# Side-chain swaps in a nanobody against UPF0102 protein DCX01_04480

The target was the UPF0102 protein DCX01_04480 from Bacteroidota.

Target sequence: MPPQRIRTSLKSYVVHPKSTNNVSQHKQQLGKEGEEIATAHLIKEKYKILARNYRSGRAEIDIVAMKDDLIIIVEVKTRETDKYGNPEESVGTGKINMLAQGAEDFMLDKDLHNNVRYDIISIIKNQYKTDVHHLIDAFWPGLY

Starting nanobody, numbered sequentially along the chain: EVQLVESGGGLVQAGGSLRLSCVASGITLNSRLMAWYRQPPGNERDWVATIYKSYILYADSVKGRFTVSRDNAKNTLYLQMNSLEPEDTATYYCWDVRGLIWGQGTLVTVSS

Predicted structure:
Amino acid sequence: MPPQRIRTSLKSYVVHPKSTNNVSQHKQQLGKEGEEIATAHLIKEKYKILARNYRSGRAEIDIVAMKDDLIIIVEVKTRETDKYGNPEESVGTGKINMLAQGAEDFMLDKDLHNNVRYDIISIIKNQYKTDVHHLIDAFWPGLY
Amino acid sequence: EVQLVESGGGLVQAGGSLRLSCVASGITLNSRLMAWYRQPPGNERDWVATIYKSYILYADSVKGRFTVSRDNAKNTLYLQMNSLEPEDTATYYCWDVRGLIWGQGTLVTVSS
Repeated sequence: MPPQRIRTSLKSYVVHPKSTNNVSQHKQQLGKEGEEIATAHLIKEKYKILARNYRSGRAEIDIVAMKDDLIIIVEVKTRETDKYGNPEESVGTGKINMLAQGAEDFMLDKDLHNNVRYDIISIIKNQYKTDVHHLIDAFWPGLY
Repeated sequence: EVQLVESGGGLVQAGGSLRLSCVASGITLNSRLMAWYRQPPGNERDWVATIYKSYILYADSVKGRFTVSRDNAKNTLYLQMNSLEPEDTATYYCWDVRGLIWGQGTLVTVSS
């Protein structure tokens, strides 16, 4: 039975217009900062960090962690606002399948046989706040 | 070659204070995710705190007593420990989380 997703209603009033120049660089930097914040959160919650930005073929896993004999595949999503309500469950089937393949590759590379769990860490980061929402057991690959 | 060197440990009476230092070479600590861990005698390493820019997290057991800070000009991470208790006795390590590099540790002994 999948765990129930908890939606946090966090609203912020954004007043400052953003420059449209270098939007790609800004999004890339925001994502990198989000991954560091997610890693700090996982460490606080007693996860062991096994890998960051693990790549195998077309798959890329943001964070691979371990807790209670489980291997946890963590997808990090970082945004500056929650105004538009773009939920974390919108991870597409193609992405889920790539993450599952990446997880299998990681397990083979490390000769690991642990059960695998897939989490999402959703981060809202702007000049006013940094909010971390960890959705445990957030999605399940349909095929193994 | 990345190196982290902790110092500032020693013997202190309960209720006392110490400041630990972690000097880095081979990396720039500015905007790096760093952590403090401690290993009590005969036990596993326990997380103490993390710092990434202004984002700082503490273990519940040390909140309000310990403060992490960074001096970028000296490339040094600090752990200010106040109101020390015997349970704080441990070897303290700094850790470069992204590089997976540990320092050698500095021993803190808190006597009752």

All structures and binding outcomes here were predicted by computation, and none was measured.

## Step 1: N30K

The first swap put lysine in place of binder N30, a CDR1 residue with no steady target contact. It was predicted to be neutral, and the starting design remained the parent. K30 found no partner either, which probably explains why the added charge mattered so little.

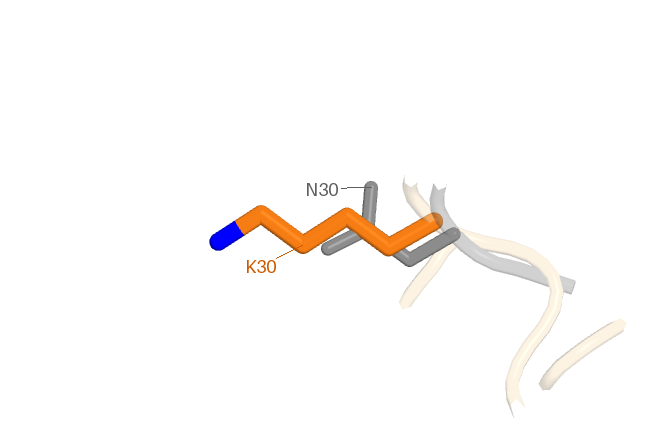
N30K, with the old side chain gray and the new one orange; target residues, blue in the close-ups, are too distant to appear here. In every panel, a dashed line is a polar contact in that particular model; a bond that most other predictions lack is treated as absent in the text.

## Step 2: L33I

Binder L33, also in CDR1, rested against target T39 and A40 and was swapped for isoleucine. Predicted affinity decreased sharply, so leucine stayed. The variant could not be placed on the target with confidence. Since the two residues are alike in size and hydrophobicity, the result suggested that shape mattered against this helix.

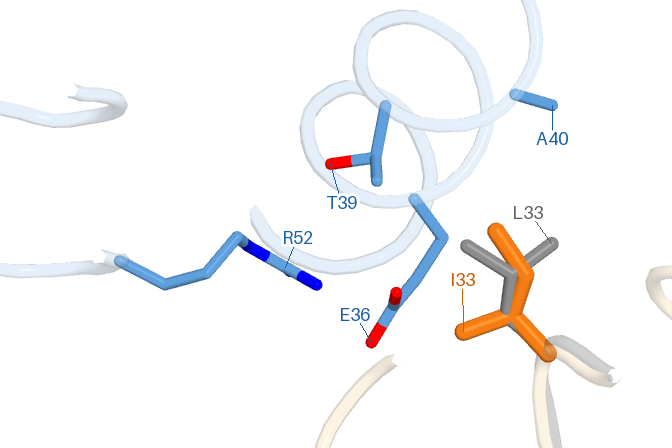
L33I, shown with target E36, T39, A40 and R52.

## Step 3: L57Q

In CDR2, glutamine replaced binder L57, which lay against target A40 and K44. The variant was a far poorer predicted binder and was dropped. No reliable binding arrangement emerged. A polar amide may have been a poor match for the methyl group of A40 and the hydrocarbon stem of K44.

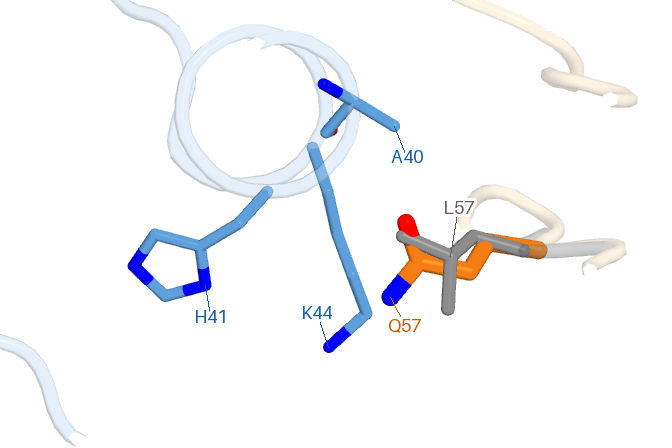
L57Q beside target A40, H41 and K44.

## Step 4: L33R

Binder L33, the partner of target T39 and A40, was next changed to arginine. This swap was predicted to be strongly deleterious, and the parent was kept. The modeled complex was too uncertain to assign contacts, but a long, charged side chain plausibly fitted badly where leucine had packed.

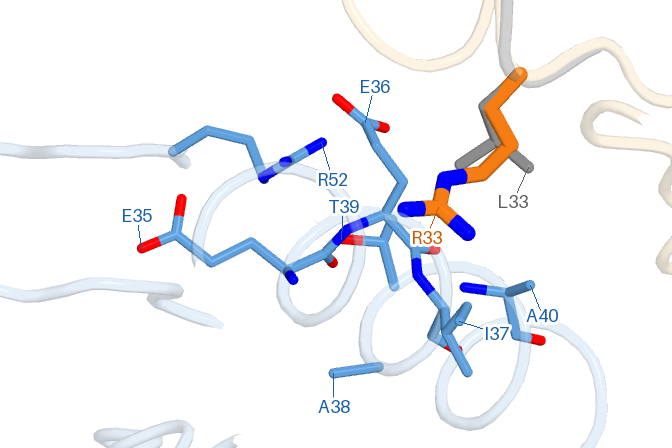
L33R laid onto the parent's pose, with target E35 through A40 and R52.

## Step 5: Y52F and V97I

Binder Y52 in CDR2, which touched target E33, E36 and I37, became phenylalanine. At the same time V97 in CDR3, which touched target I43, became isoleucine. The pair was expected to hurt and was not carried forward.

Both new residues kept the old partners, and binder T50 gained contact with target A40. The contacts therefore did not explain the decline, and neither swap could be blamed individually.

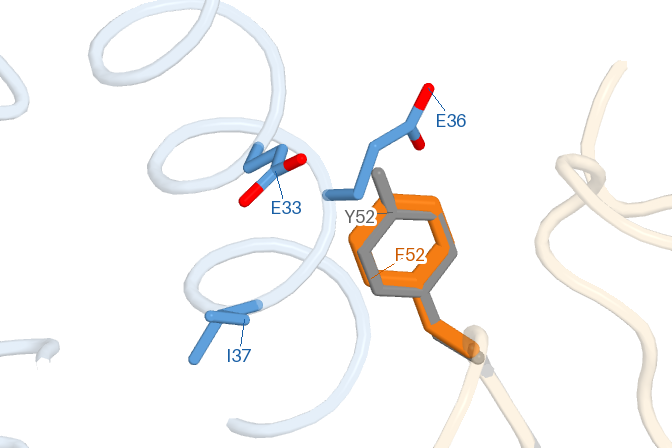
Y52F with target E33, E36 and I37.

## Step 6: R98N

Asparagine replaced binder R98, a CDR3 residue that formed a salt bridge with target E36 and lay near the positive charge of target R52. Predicted affinity increased, and this variant became the parent.

N98 made hydrogen bonds to both E36 and R52, although binder Y52 lost its contact with target I37. A neutral amide can donate a hydrogen bond to glutamate and accept one from arginine. Together with relief from charge repulsion, this probably outweighed the lost salt bridge.

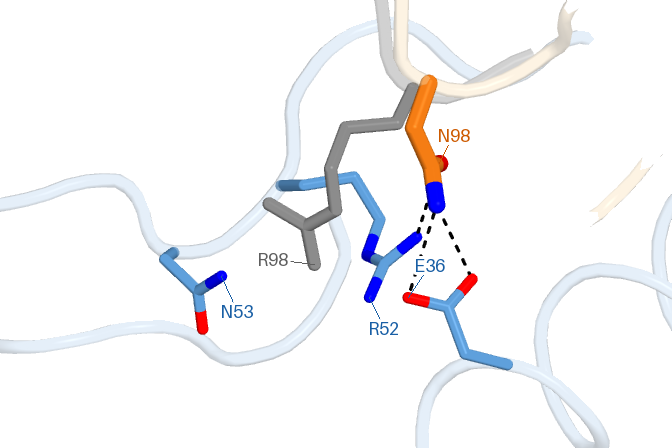
R98N among target E36, R52 and N53.

## Step 7: L33N and N98F

Binder L33, which in this parent packed against target T39, became asparagine, while N98, hydrogen-bonded to target E36 and R52, became phenylalanine. The result was a much poorer predicted binder, and both swaps were discarded.

N33 lay against target E36 and hydrogen-bonded to its backbone and side chain, whereas F98 only grazed E36 and R52. Binder W95 and V97 gained contacts with target I49 and T39, respectively. These additions apparently could not offset the loss of leucine packing, the hydrogen bonds at position 98, or both.

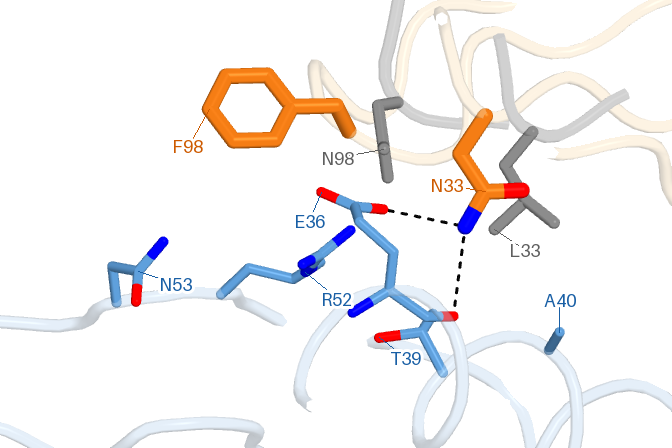
L33N and N98F with target E36, T39, A40, R52 and N53.

## Step 8: L57N

Binder L57, still against target A40 and K44, was swapped for asparagine. A large decrease in predicted affinity left the parent unchanged. N57 reached K44 but no longer A40, while binder Y52 regained target I37. As with glutamine, the likely cost was placing an amide, which favors water or hydrogen-bond partners, beside nonpolar atoms.

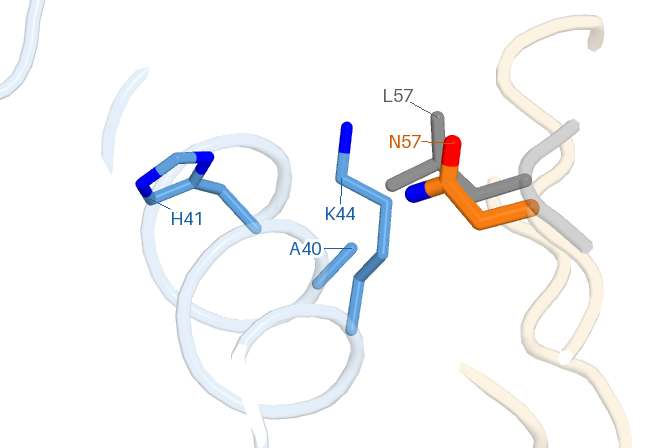
L57N near target A40, H41 and K44.

## Step 9: Y55W and Y58E

Within CDR2, tryptophan replaced binder Y55, which packed against target I37, A40 and T130, and glutamate replaced Y58, which only brushed target K44. Together they were predicted to be highly deleterious, and neither was kept.

W55 retained only I37, and E58 had no lasting target contact. The larger ring may have fitted the tyrosine's site poorly, though its effect could not be separated from that of Y58E.

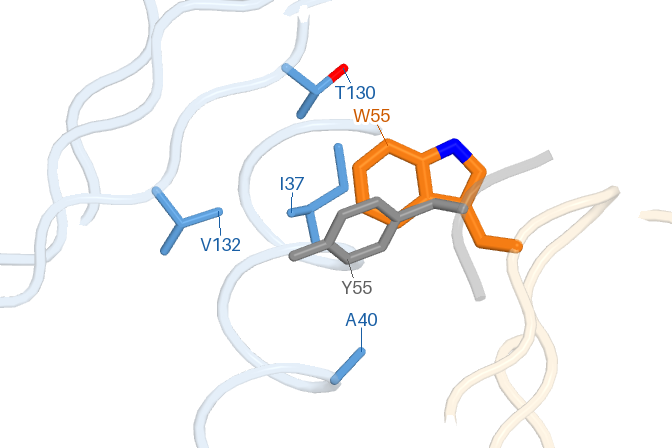
Y55W with target I37, A40, T130 and V132.

## Step 10: L57N and N98S

This step combined asparagine at binder position 57, where leucine touched target A40 and K44, with serine at 98, where asparagine hydrogen-bonded to target E36 and R52. The combination was predicted to be beneficial and became the parent.

N57 again touched only K44, and S98 kept a hydrogen bond to E36. Elsewhere, binder L33, Y52 and W95 gained packing against target A40, I37 and I49, respectively. Because L57N alone had been strongly unfavorable in the same parent, N98S accounted for the turnaround, at least alongside N57. The smaller serine may have let the surrounding interface settle closer.

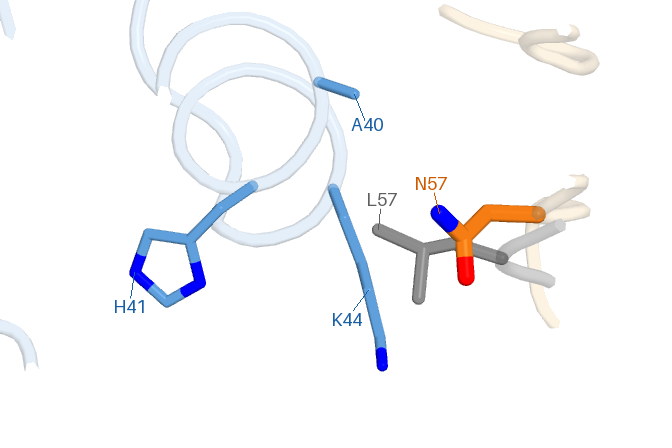
The L57N swap of this pair, with target A40, H41 and K44.

## Step 11: L100I

Binder L100 in CDR3 lay against A51 and R52 on a target strand and was changed to isoleucine. Predicted affinity decreased steeply, so leucine was retained.

I100 made no steady contact. Binder W95 also lost its packing with target I49, and binder V97 its backbone hydrogen bond to target R52. Branching closer to the backbone probably disturbed how the whole loop met the strand.

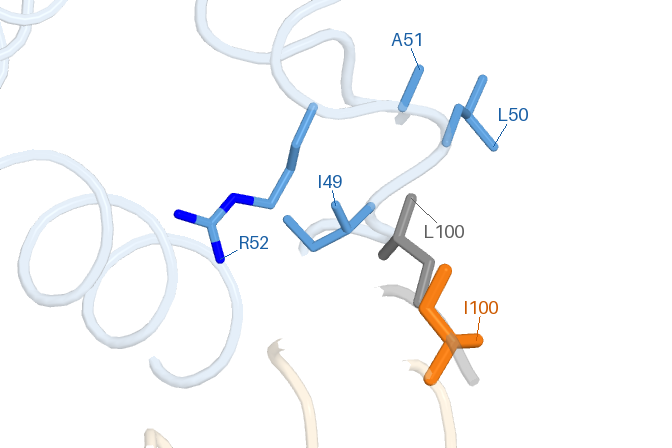
L100I alongside target I49, L50, A51 and R52.

## Step 12: R32D and K53L

Aspartate replaced binder R32, a CDR1 residue without a steady target partner, and leucine replaced K53 in CDR2, which formed a salt bridge with target E33. These swaps were expected to hurt badly and were dropped.

The variant had no dependable placement on the target. Removing the salt bridge and making the binder more negative near the acidic E33 and E36 were both plausible causes, but the share of each swap was unresolved.

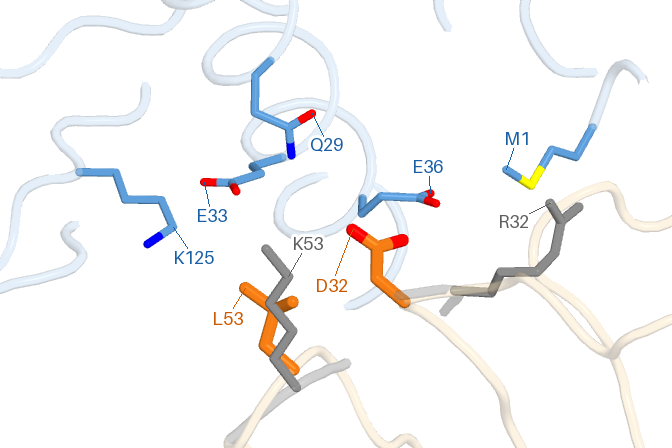
R32D and K53L laid onto the parent's pose, with target M1, Q29, E33, E36 and K125.

## Step 13: R32K

Binder R32, with no persistent target contact, was now changed only to lysine. The variant was a poorer predicted binder, and arginine stayed. K32 likewise had no steady partner, but binder L100 lost contact with target A51. Since the charge was preserved, arginine's shape or hydrogen bonding may have supported the loops indirectly.

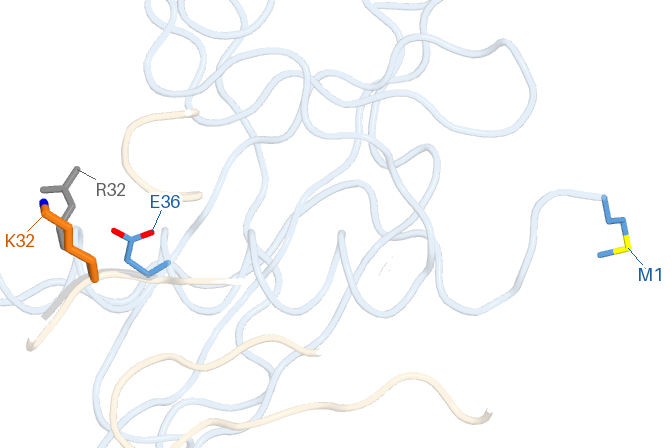
R32K with target M1 and E36.

## Step 14: S31D

The neighboring binder residue S31, also without a steady target contact, became aspartate. Predicted affinity decreased, and the swap was not kept. D31 did not engage the target either, so the contacts offered no explanation. Longer-range repulsion from the target's acidic helix was one possibility.

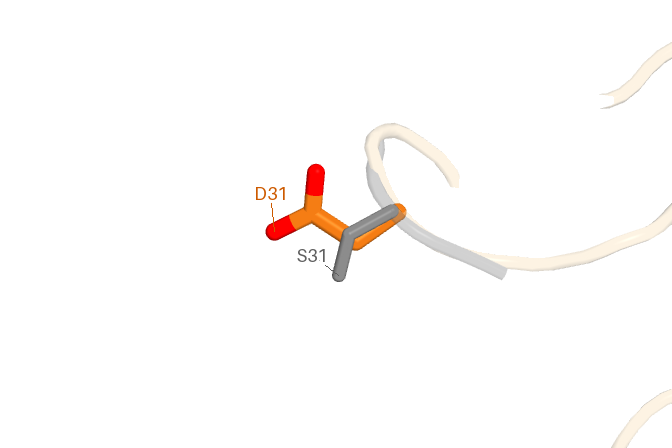
S31D, with no target residue near enough to be drawn.

## Step 15: S98V

Valine replaced binder S98, which hydrogen-bonded to target E36. The swap was predicted to be severely deleterious, so serine remained. No trustworthy complex was obtained. Valine's branched, nonpolar side chain cannot form hydrogen bonds and probably suited the charged surroundings of target E36 and R52 poorly.

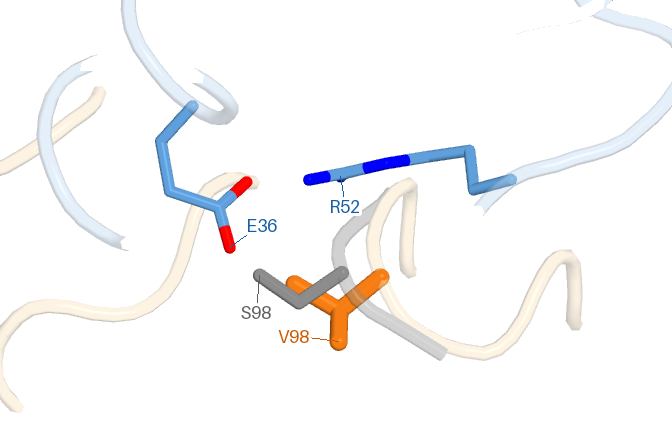
S98V beside target E36 and R52.

## Step 16: N57G

Binder N57, which leaned on target K44, was swapped for glycine. This change was expected to help, and the variant became the parent.

G57 made no steady target contact, so new packing did not explain the gain. Removing an awkwardly placed amide would fit the earlier results for L57Q and L57N alone, and glycine's backbone freedom may also have eased CDR2. Glycine was never compared directly with leucine in the same background.

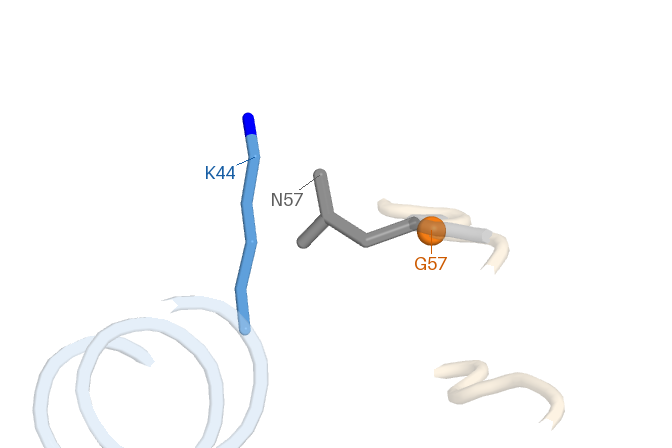
N57G with target K44.

## Step 17: L33M

Methionine replaced binder L33, which by now packed against target E36, T39 and A40. Predicted affinity decreased greatly, and the parent was kept.

M33 touched E36 and A40 but missed T39. Binder T50 and Y52 lost their packing with target I43 and I37, respectively, and binder Y55 lost its hydrogen bond to target T130. The longer side chain may have shifted the nanobody on the helix, loosening CDR2 as well.

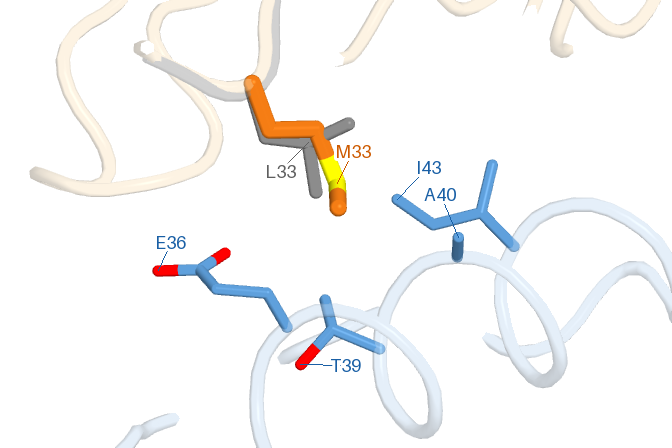
L33M, with the parent laid onto the variant's pose and target E36, T39, A40 and I43 drawn.

## The design with L57G and R98S

The best design came from step 16. It differed from the start by L57G and R98S, each reached by way of asparagine, and was a far better predicted binder with a confidently modeled interface.

Final sequence: EVQLVESGGGLVQAGGSLRLSCVASGITLNSRLMAWYRQPPGNERDWVATIYKSYIGYADSVKGRFTVSRDNAKNTLYLQMNSLEPEDTATYYCWDVSGLIWGQGTLVTVSS

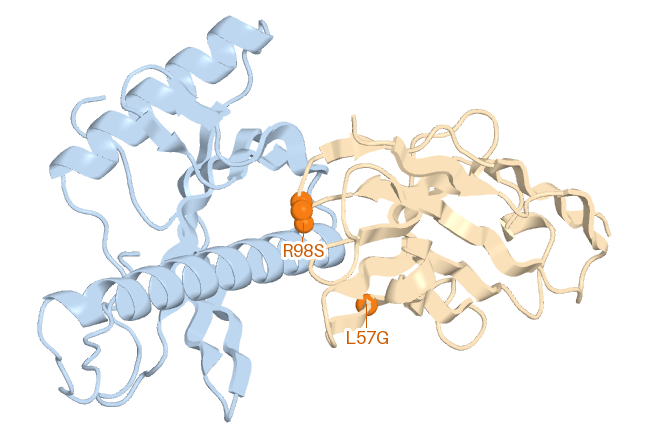
The whole final complex, with the target pale blue, the binder pale orange and the changed positions, L57G and R98S, as orange spheres.

## What the predictions favored for this target

The predictions favored closely fitted nonpolar and aromatic side chains along the target helix. Binder L33 covered target E36, T39 and A40, and isoleucine, arginine and methionine were all poor substitutes. Binder Y52 lay against target E33, E36 and I37, while Y55 packed against target I37 and hydrogen-bonded to T130. Binder W47, T50 and V97 gathered around target I43, with W47 also reaching K44.

On the target strand, I49 met binder W95, R52 formed a backbone hydrogen bond with binder V97, and A51 and R52 supported binder L100, where leucine was much preferred to isoleucine. Salt bridges joined binder K53 to target E33 and the binder's framework E44 to target K48.

At binder position 98, the predictions favored a small, neutral side chain able to hydrogen-bond to target E36 without repelling R52. At 57, glycine was preferred to asparagine, and leucine to either amide. Beyond those amides, the changes to avoid were reshaping L33 or L100, putting a nonpolar residue at 98, replacing R32 and, more tentatively, adding negative charge to CDR1.